# Mutating a minibinder against an anti-sigma factor antagonist

A surface that mixes greasy and charged side chains poses a chemical problem: a binder has to cover the hydrocarbon without stranding polar groups away from water. The site on this bacterial anti-sigma factor antagonist was such a surface, mostly helical, with leucines and a phenylalanine alongside arginines and exposed backbone.

Target sequence: MELMQAKRDGSGTVLTFMGRLDTVASQELKAPIRAELDRQPTNLTCNFRDVTYIGSAVLRLIFEAARELQRRNASFHVTECNPDIRRVFALTGMDHLVDGSPTPPITHEIKDGALRIFIQGRMDAVRVGEIRDSVRRLVAAHRGPIRFDITAVPYGASAFVHLCIDASKTAKASGSNFGLERVAPEVAQVFRLAGLQSLLLSAT

Starting binder, 72 residues: SVREELERLARELAERLRREGRTELLPILEEVRRRARTPENQEYVVIGIMNMRAGIDAEKVLGRQLSYLRAQ

A model of the two together, with the target as the first chain:
């Protein structure tokens, strides 16, 4: 029955959603969400910890709330999404609203002729598939040294190893080199067991 | 309908992409539009386009949508 609870304090309003947020839920949520927007909070946080599913109708309500707060120069955030919920926000262009985590899974810089790609998150087959084309495009476009900074990668599956092998081959074909930087011990062991320790630029 | 909204927003986005010289994104937009067959997927695409109109990176969002729809 209870799909949303509101908690208000001096720092703003938190809306905690619960359960399966389908089309029927959207009909029940429209009025209470509107009521909270009408209170004109300066900070609104939507918490999804206990949400198992979000349908497109509820997603549209969240989108409209975010746009309204943006117009008011108020802050809007989404927190504690499970991976399936995060994916829905990402494919609809709202991952920047997800708390602290919507940094793109990769960023890059070119400095002193070297391309450094900063990779973030667990690099399982799904995540690697999501970044593969972007990484390949950056690597193919660059002439010079290539580095993956994986400070923020706690785990790398075989798909990630293959991505690194591909980058190494591309760098070699252009007369350059490739290496991994800031590799966590568990990830470094995966590369050592695969016989790819030469790709590890630092043991620390 | 959500399909009619999708068709309209996709046409408007395509026109904007042409004006901006981003024609490399047009085949991606066309495939995303074609692959979004269910009302739910059409709505995801609609919301994504609305965010692109508001300034979110079109290449990033269209790429995610295409990857998602190809996996359906």
């Amino acid at each position: 029955m209870e799909l949303m609870q509101a908690k208000r304090d001096g720092s703003g309003t938190v809306l905690t959603f619960m359960g399966r947020l389908d089309t029927v839920a959207s009909q029940e949520l429209k009025a209470p969400i509107r009521a909270e927007l009408d209170r004109q909070p300066t900070n609104l946080t939507c918490n999804f910890r206990d949400v198992t599913y979000i349908g497109s109708a509820v997603l549209r309500l969240i989108f409209e709330a975010a746009r309204e707060l943006q117009r008011r120069n108020a802050s809007f955030h989404v927190t504690e999404c499970n991976p399936d919920i995060r994916r829905v926000f990402a494919l609809t262009g709202m991952d920047h609203l997800v708390d602290g985590s919507p940094t793109p899974p990769i960023t890059h810089e070119i400095k002193d002729g070297a391309l450094r790609i900063f990779i973030q998150g667990r690099m399982d087959a799904v995540r690697v598939g999501e970044i593969r084309d972007s990484v390949r495009r950056l690597v193919a476009a660059h002439r010079g040294p290539i580095r993956f900074d994986i400070t923020a990668v706690p785990y790398g599956a075989s798909a990630f190893v293959h991505l690194c092998i591909d980058a190494s081959k591309t760098a070699k074909a252009s007369g350059s080199n490739f290496g991994l930087e800031r590799v966590a011990p568990e990830v470094a062991q995966v590369f050592r067991l695969a016989g790819l320790q030469s790709l590890l630029l630092s043991a620390t | 309908s959500v399909r009619e909204e999708l068709e309209r927003l996709a046409r408007e986005l395509a026109e904007r992409l042409r004006r901006e010289g981003r024609t490399e994104l047009l085949p991606i937009l066309e495939e995303v539009r074609r692959r979004a067959r269910t009302p739910e997927n059409q709505e995801y695409v609609v919301i994504g386009i609305m965010n692109m109109r508001a300034g979110i990176d079109a290449e990033k969002v269209l790429g995610r949508q295409l990857s998602y729809l190809r996996a359906q």

The binder's third helix lay against target S56, L59, R60, F63 and T92, while its fourth met the stretch around target L91. All structures and outcomes here came from computing and comparing predicted interfaces, and none was measured. A script chose the mutations, and each design was judged against the baseline, the best design up to that point.

## Y44->V + N51->Y

Binder Y44 originally lay across target S56, L59, V88, L91 and T92. Binder N51 touched target F63 and G93 and hydrogen-bonded to the backbone of T92. The design was predicted to bind far worse than the start.

The valine reached only target L91. The new tyrosine spread over target F63, G93, M94 and H96, trading the backbone hydrogen bond for one to H96, and binder I56 and V61 lost their contacts. The ring may have crowded its neighbors, though the two mutations could not be separated.

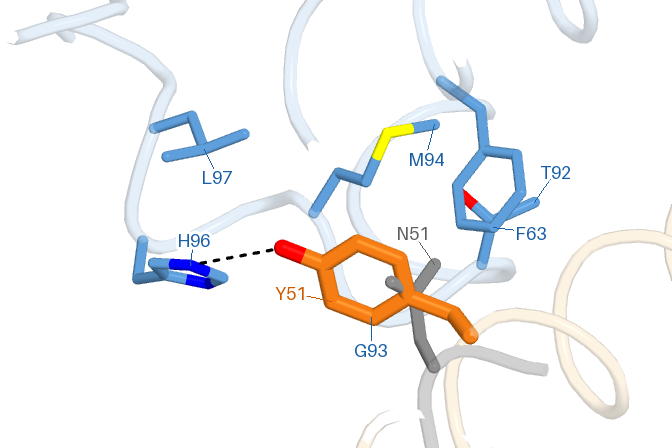
N51->Y near target F63, T92, G93 and H96, with the old side chain gray, the new one orange and target residues blue. Each close-up shows one of several predicted models, with close polar atoms joined by dashes; a bond that most other predictions lack is treated as absent in the text.

## V46->L + N51->D

Binder V46 only grazed target R60, while binder N51 made its hydrogen bond to the backbone of target T92. Predicted binding was far worse.

The model could not place this binder reliably. Aspartate resembles asparagine in shape but cannot donate a hydrogen bond to a backbone carbonyl, which offered a plausible explanation without clearing the leucine.

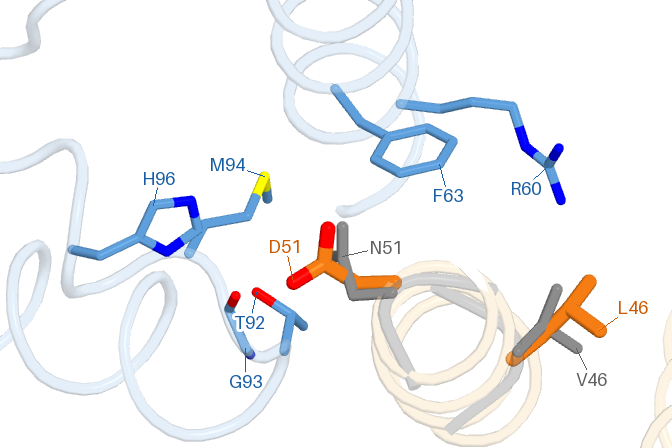
N51->D and V46->L, overlaid on the earlier pose, near target R60, F63 and T92.

## Y44->L + A54->M

Binder Y44 covered the patch around target L59 and L91, whereas binder A54 had no consistent partner. This pair was predicted to bind better and became the baseline.

The leucine touched target T92. The methionine reached target F63 and R67, and its backbone hydrogen-bonded to that of target H108. Binder E40 also gained hydrogen bonds to the side chain and backbone of target S56. Methionine's flexible chain probably extended the greasy contact, and the smaller leucine may have let the helix settle differently. Either could have driven the gain.

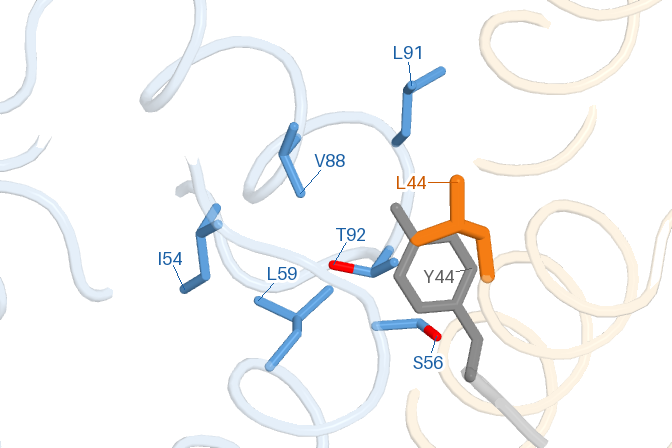
Y44->L among target S56, L59, V88, L91 and T92.

## V46->F + I47->V + I56->F

Binder I47 sat centrally, against target L59, R60, F63 and T92. Binder V46 skimmed target R60, and binder I56, in a loop, touched target G93 and H96. The triple mutant was predicted to bind far worse.

No trustworthy arrangement emerged. Shortening the isoleucine may have left a gap, or the added rings may have been too bulky.

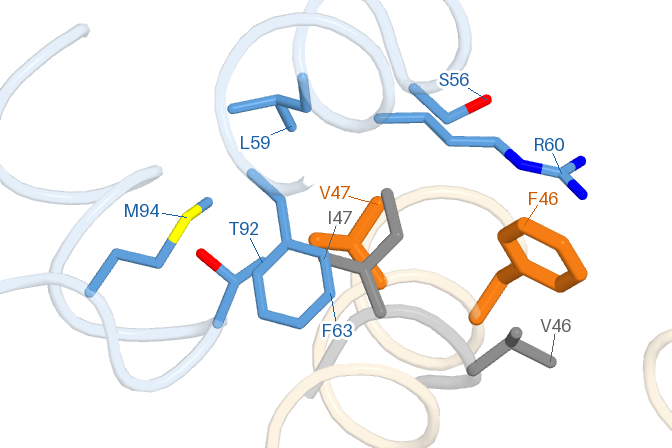
I47->V and V46->F near target L59, R60, F63 and T92.

## L44->I + V46->D + I47->S

In the baseline, binder L44 touched target T92, binder V46 lay at the edge of target R60, and binder I47 filled the middle of the site. The prediction was for worse binding.

The binder moved, and its E40 lost hold of target S56. The new isoleucine met target L91, the aspartate made only glancing contacts, and the serine kept just target T92. A small polar residue probably could not cover target L59 and F63 as I47 had.

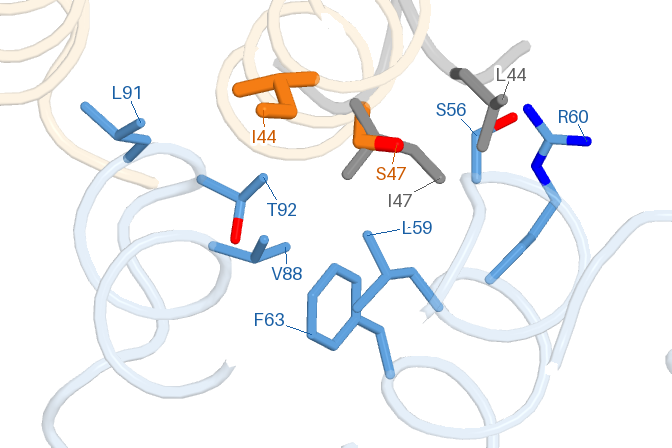
I47->S and L44->I near target L59, F63, L91 and T92.

## E59->R + Q65->F

Binder E59 had no regular contact with the target, and binder Q65 hydrogen-bonded to the backbone of target L91. Together the mutations were predicted to bind far worse.

The arginine found no partner either, while the phenylalanine rested against target L91 without the hydrogen bond. Binder E40 again came away from target S56. That distant loss may have mattered, but the contacts did not show which mutation caused it.

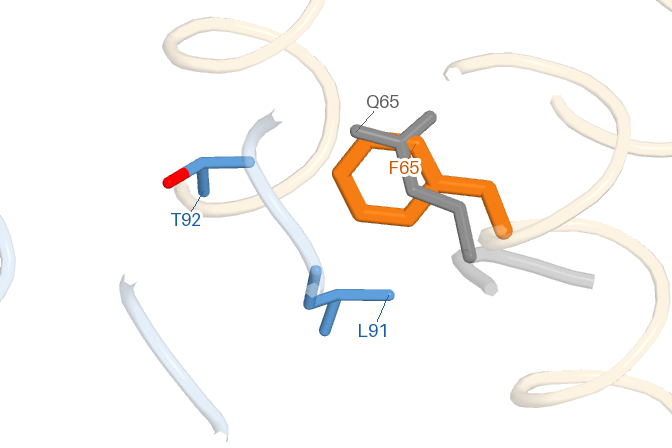
Q65->F beside target L91 and T92.

## M50->Q + Q65->F

Binder M50 lay against target F63, and binder Q65 had its hydrogen bond to target L91. This design, too, was predicted to bind far worse.

The binder sat differently, with the new glutamine only brushing target R67 and the phenylalanine on target L91. Binder M54 gained target A66 and Q70, but binder E40 lost target S56. The new position apparently gave up more than it gained.

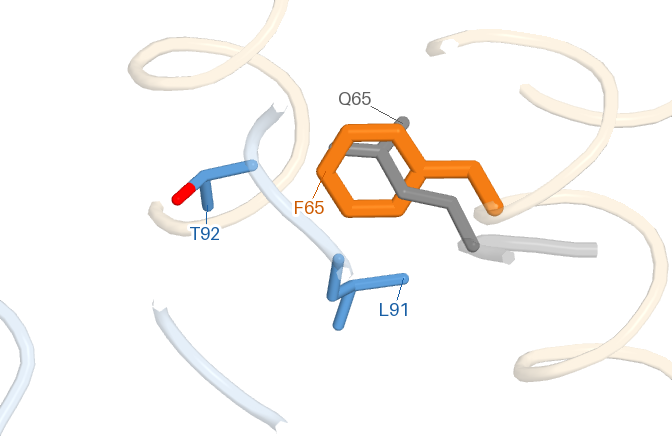
Q65->F with target L91 and T92.

## R22->E + V61->T

Binder R22, in a loop, was in marginal contact with target R137, and binder V61 touched target G93. The pair was predicted to bind worse.

The glutamate formed no lasting salt bridge, and the threonine only skimmed the target from A90 to G93. Threonine is about the size of valine, so the likely cost was a hydroxyl where a methyl had fitted, though the charge reversal may have contributed.

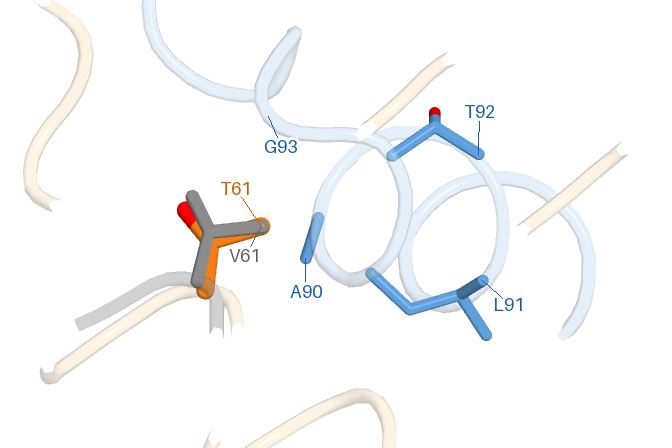
V61->T next to target A90, L91, T92 and G93.

## N51->E + M54->K + I56->V

Binder N51 hydrogen-bonded to target T92, binder M54 lay on target F63 and R67, and binder I56 touched target G93 and H96. The model predicted far worse binding.

In a displaced complex, the glutamate formed a salt bridge with target R67 but gave up the backbone hydrogen bond. The lysine left target F63 and put a positive charge close to that same arginine, and the valine lost target H96. One new salt bridge seemingly could not pay for all this.

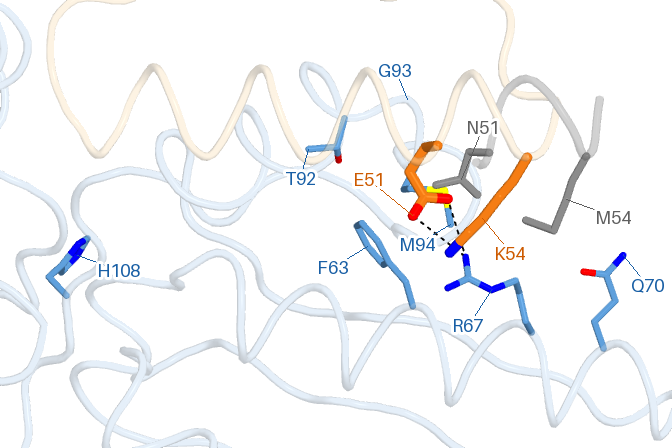
N51->E and M54->K near target F63, R67 and T92.

## E5->K + M50->Q + Q65->F

Binder E5, on the first helix, formed a salt bridge with target R60. Binder M50 touched target F63, and binder Q65 hydrogen-bonded to target L91. The combination was predicted to bind better, and all three mutations entered the baseline.

The glutamine now hydrogen-bonded to target R60 while touching F63, and the phenylalanine covered target L91 and T92. Only E5->K distinguished this design from M50->Q + Q65->F, so it made the difference in that background, despite putting a positive charge near target R60. Removing the glutamate may have freed the arginine to pair with binder Q50. A mutation's value evidently depended on its neighbors.

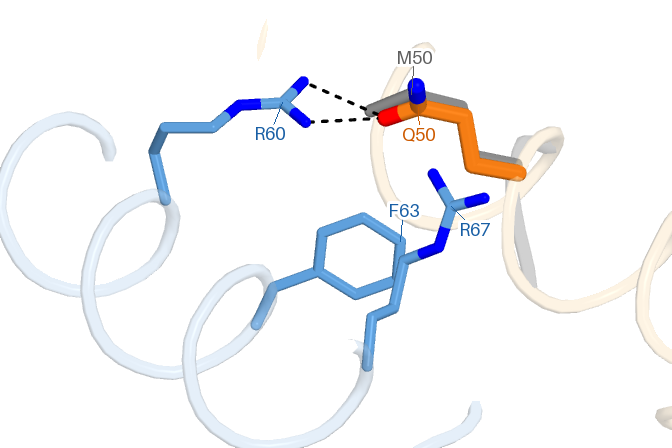
M50->Q near target R60, F63 and R67.

## R53->M + S67->P

Neither binder R53, on the third helix, nor binder S67, on the fourth, had a persistent target contact. The design was predicted to bind better and was carried forward as the baseline.

The new residues had no such contacts either, so the interface did not explain the gain. An effect on the binder's own shape was possible.

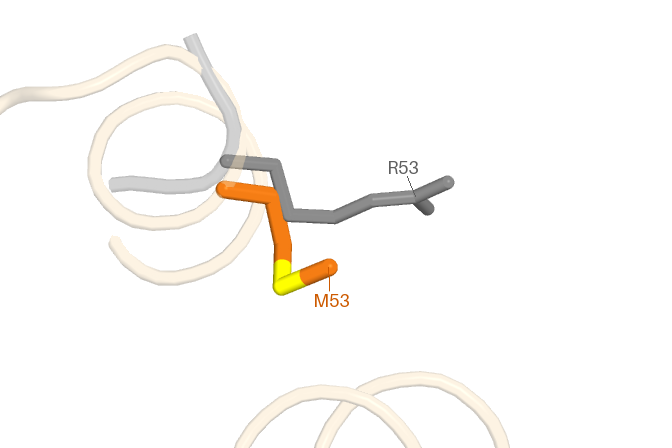
R53->M, with no target residue close enough to be drawn.

## E40->N + I47->Q

Binder E40 hydrogen-bonded to the side chain and backbone of target S56, and binder I47 occupied the center of the site. Binding was predicted to be far worse.

The binder changed position, the asparagine only grazed target Y53, and binder E43 lost its salt bridge to target R60. The glutamine still reached target L59, R60 and T92, but not F63. Its amide probably suited this greasy spot poorly, and the shorter asparagine probably could not stand in for the glutamate.

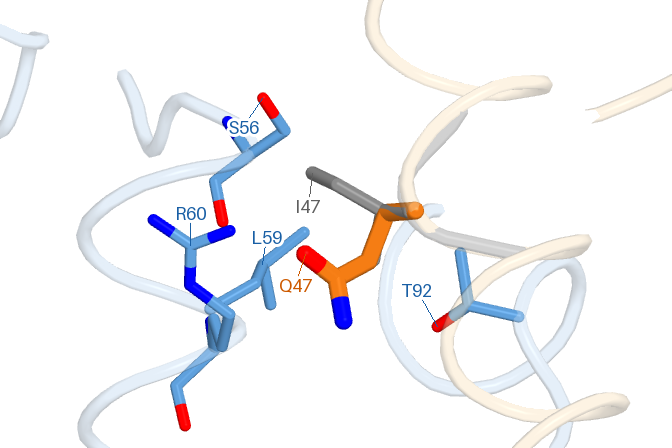
I47->Q, with the old binder overlaid on the new pose, near target S56, L59, R60 and T92.

## E40->N + L44->A + G48->S

Binder E40 held target S56, binder L44 by now touched both target S56 and T92, and binder G48 lay just within reach of target T92. These changes were predicted to bind far worse.

The model found no dependable way to dock the variant. Lost hydrogen bonds, a gap left by the alanine and crowding by the serine were all possible causes.

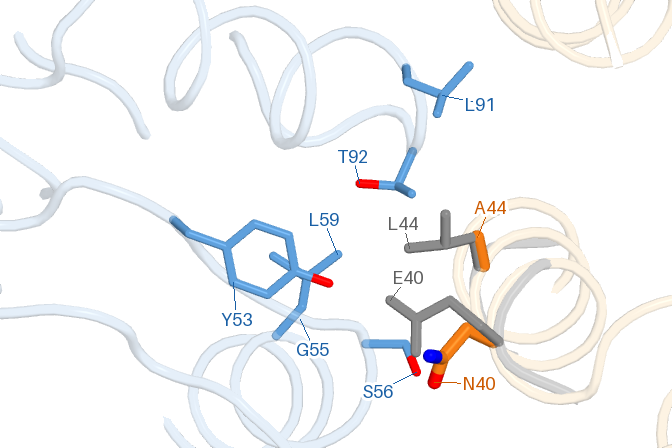
E40->N and L44->A, overlaid on the earlier pose, near target Y53, S56, L59 and T92.

## I47->R + G48->T

Binder I47 contacted target L59, R60, F63 and T92, with binder G48 just beside that threonine. The result was again a prediction of far worse binding.

The placement was too uncertain to read contacts from. Arginine would have brought a positive charge into a greasy spot beside target R60, and threonine would have needed room that glycine did not.

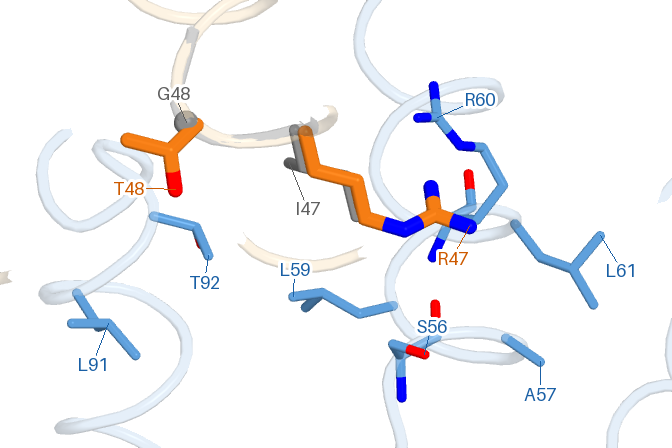
I47->R and G48->T, overlaid on the earlier pose, near target L59, R60 and T92.

## K5->Y + R64->F

Binder K5 sat near target R60. Binder R64 lay along target A90 and L91, hydrogen-bonded to the backbone of A90 and formed a salt bridge with target D95. The double mutant was predicted to bind far worse.

The tyrosine made no consistent contact. The phenylalanine still touched target A90 and L91 but could form neither polar bond, which was the likelier cause, although the mutations were not tested apart.

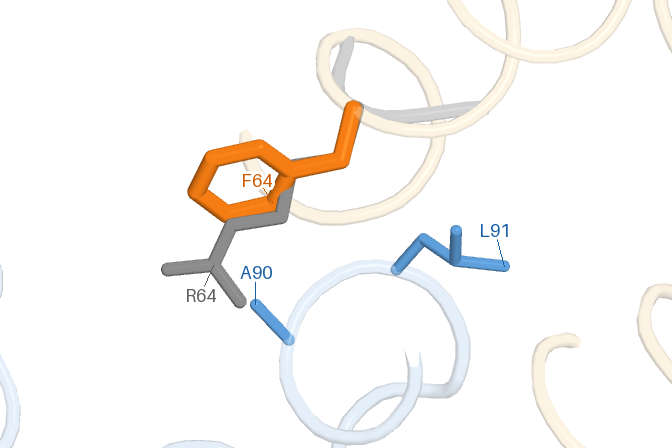
R64->F, with the old binder overlaid on the new pose, beside target A90 and L91.

## The resulting binder and what the target wants

The best design overall was the one made by R53->M + S67->P, which also carried E5->K + Y44->L + M50->Q + A54->M + Q65->F. It was predicted to bind far better than the start, with a confidently modelled interface.

Final sequence: SVREKLERLARELAERLRREGRTELLPILEEVRRRARTPENQELVVIGIQNMMMGIDAEKVLGRFLPYLRAQ

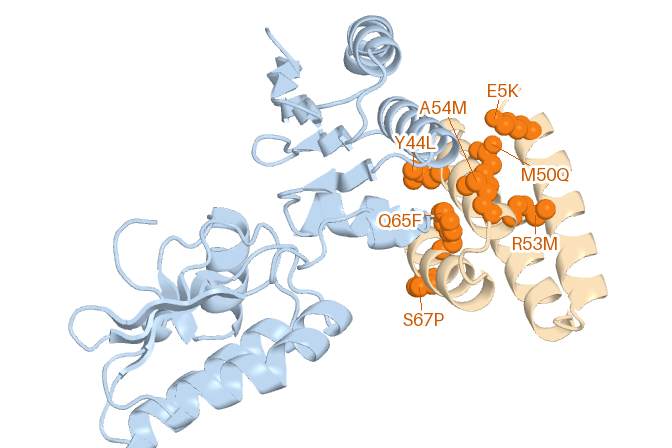
The final complex, with the target pale blue, the binder pale orange and the side chains that differ from the start as orange spheres.

The predictions favored a greasy center on the binder: I47 against target L59, F63 and T92, flanked by L44 and by M54, which reached target F63 and R67. Binder I56 and the rings of F65 and Y68 extended that cover to target G93, H96 and L91. Around it they favored well-placed polar groups: binder E40 for target S56, E43 for target R60, the N51 amide for the backbone of target T92, and R64 for target A90 and D95. Binder Q50 and F65 were favored only in company with K5.

Because mutations always came in groups, the warnings were less certain for any single position. The predictions argued against a smaller or polar residue at binder position 47, added bulk at 48, lysine at 54, and giving up the hydrogen bonds of binder E40, N51 or R64.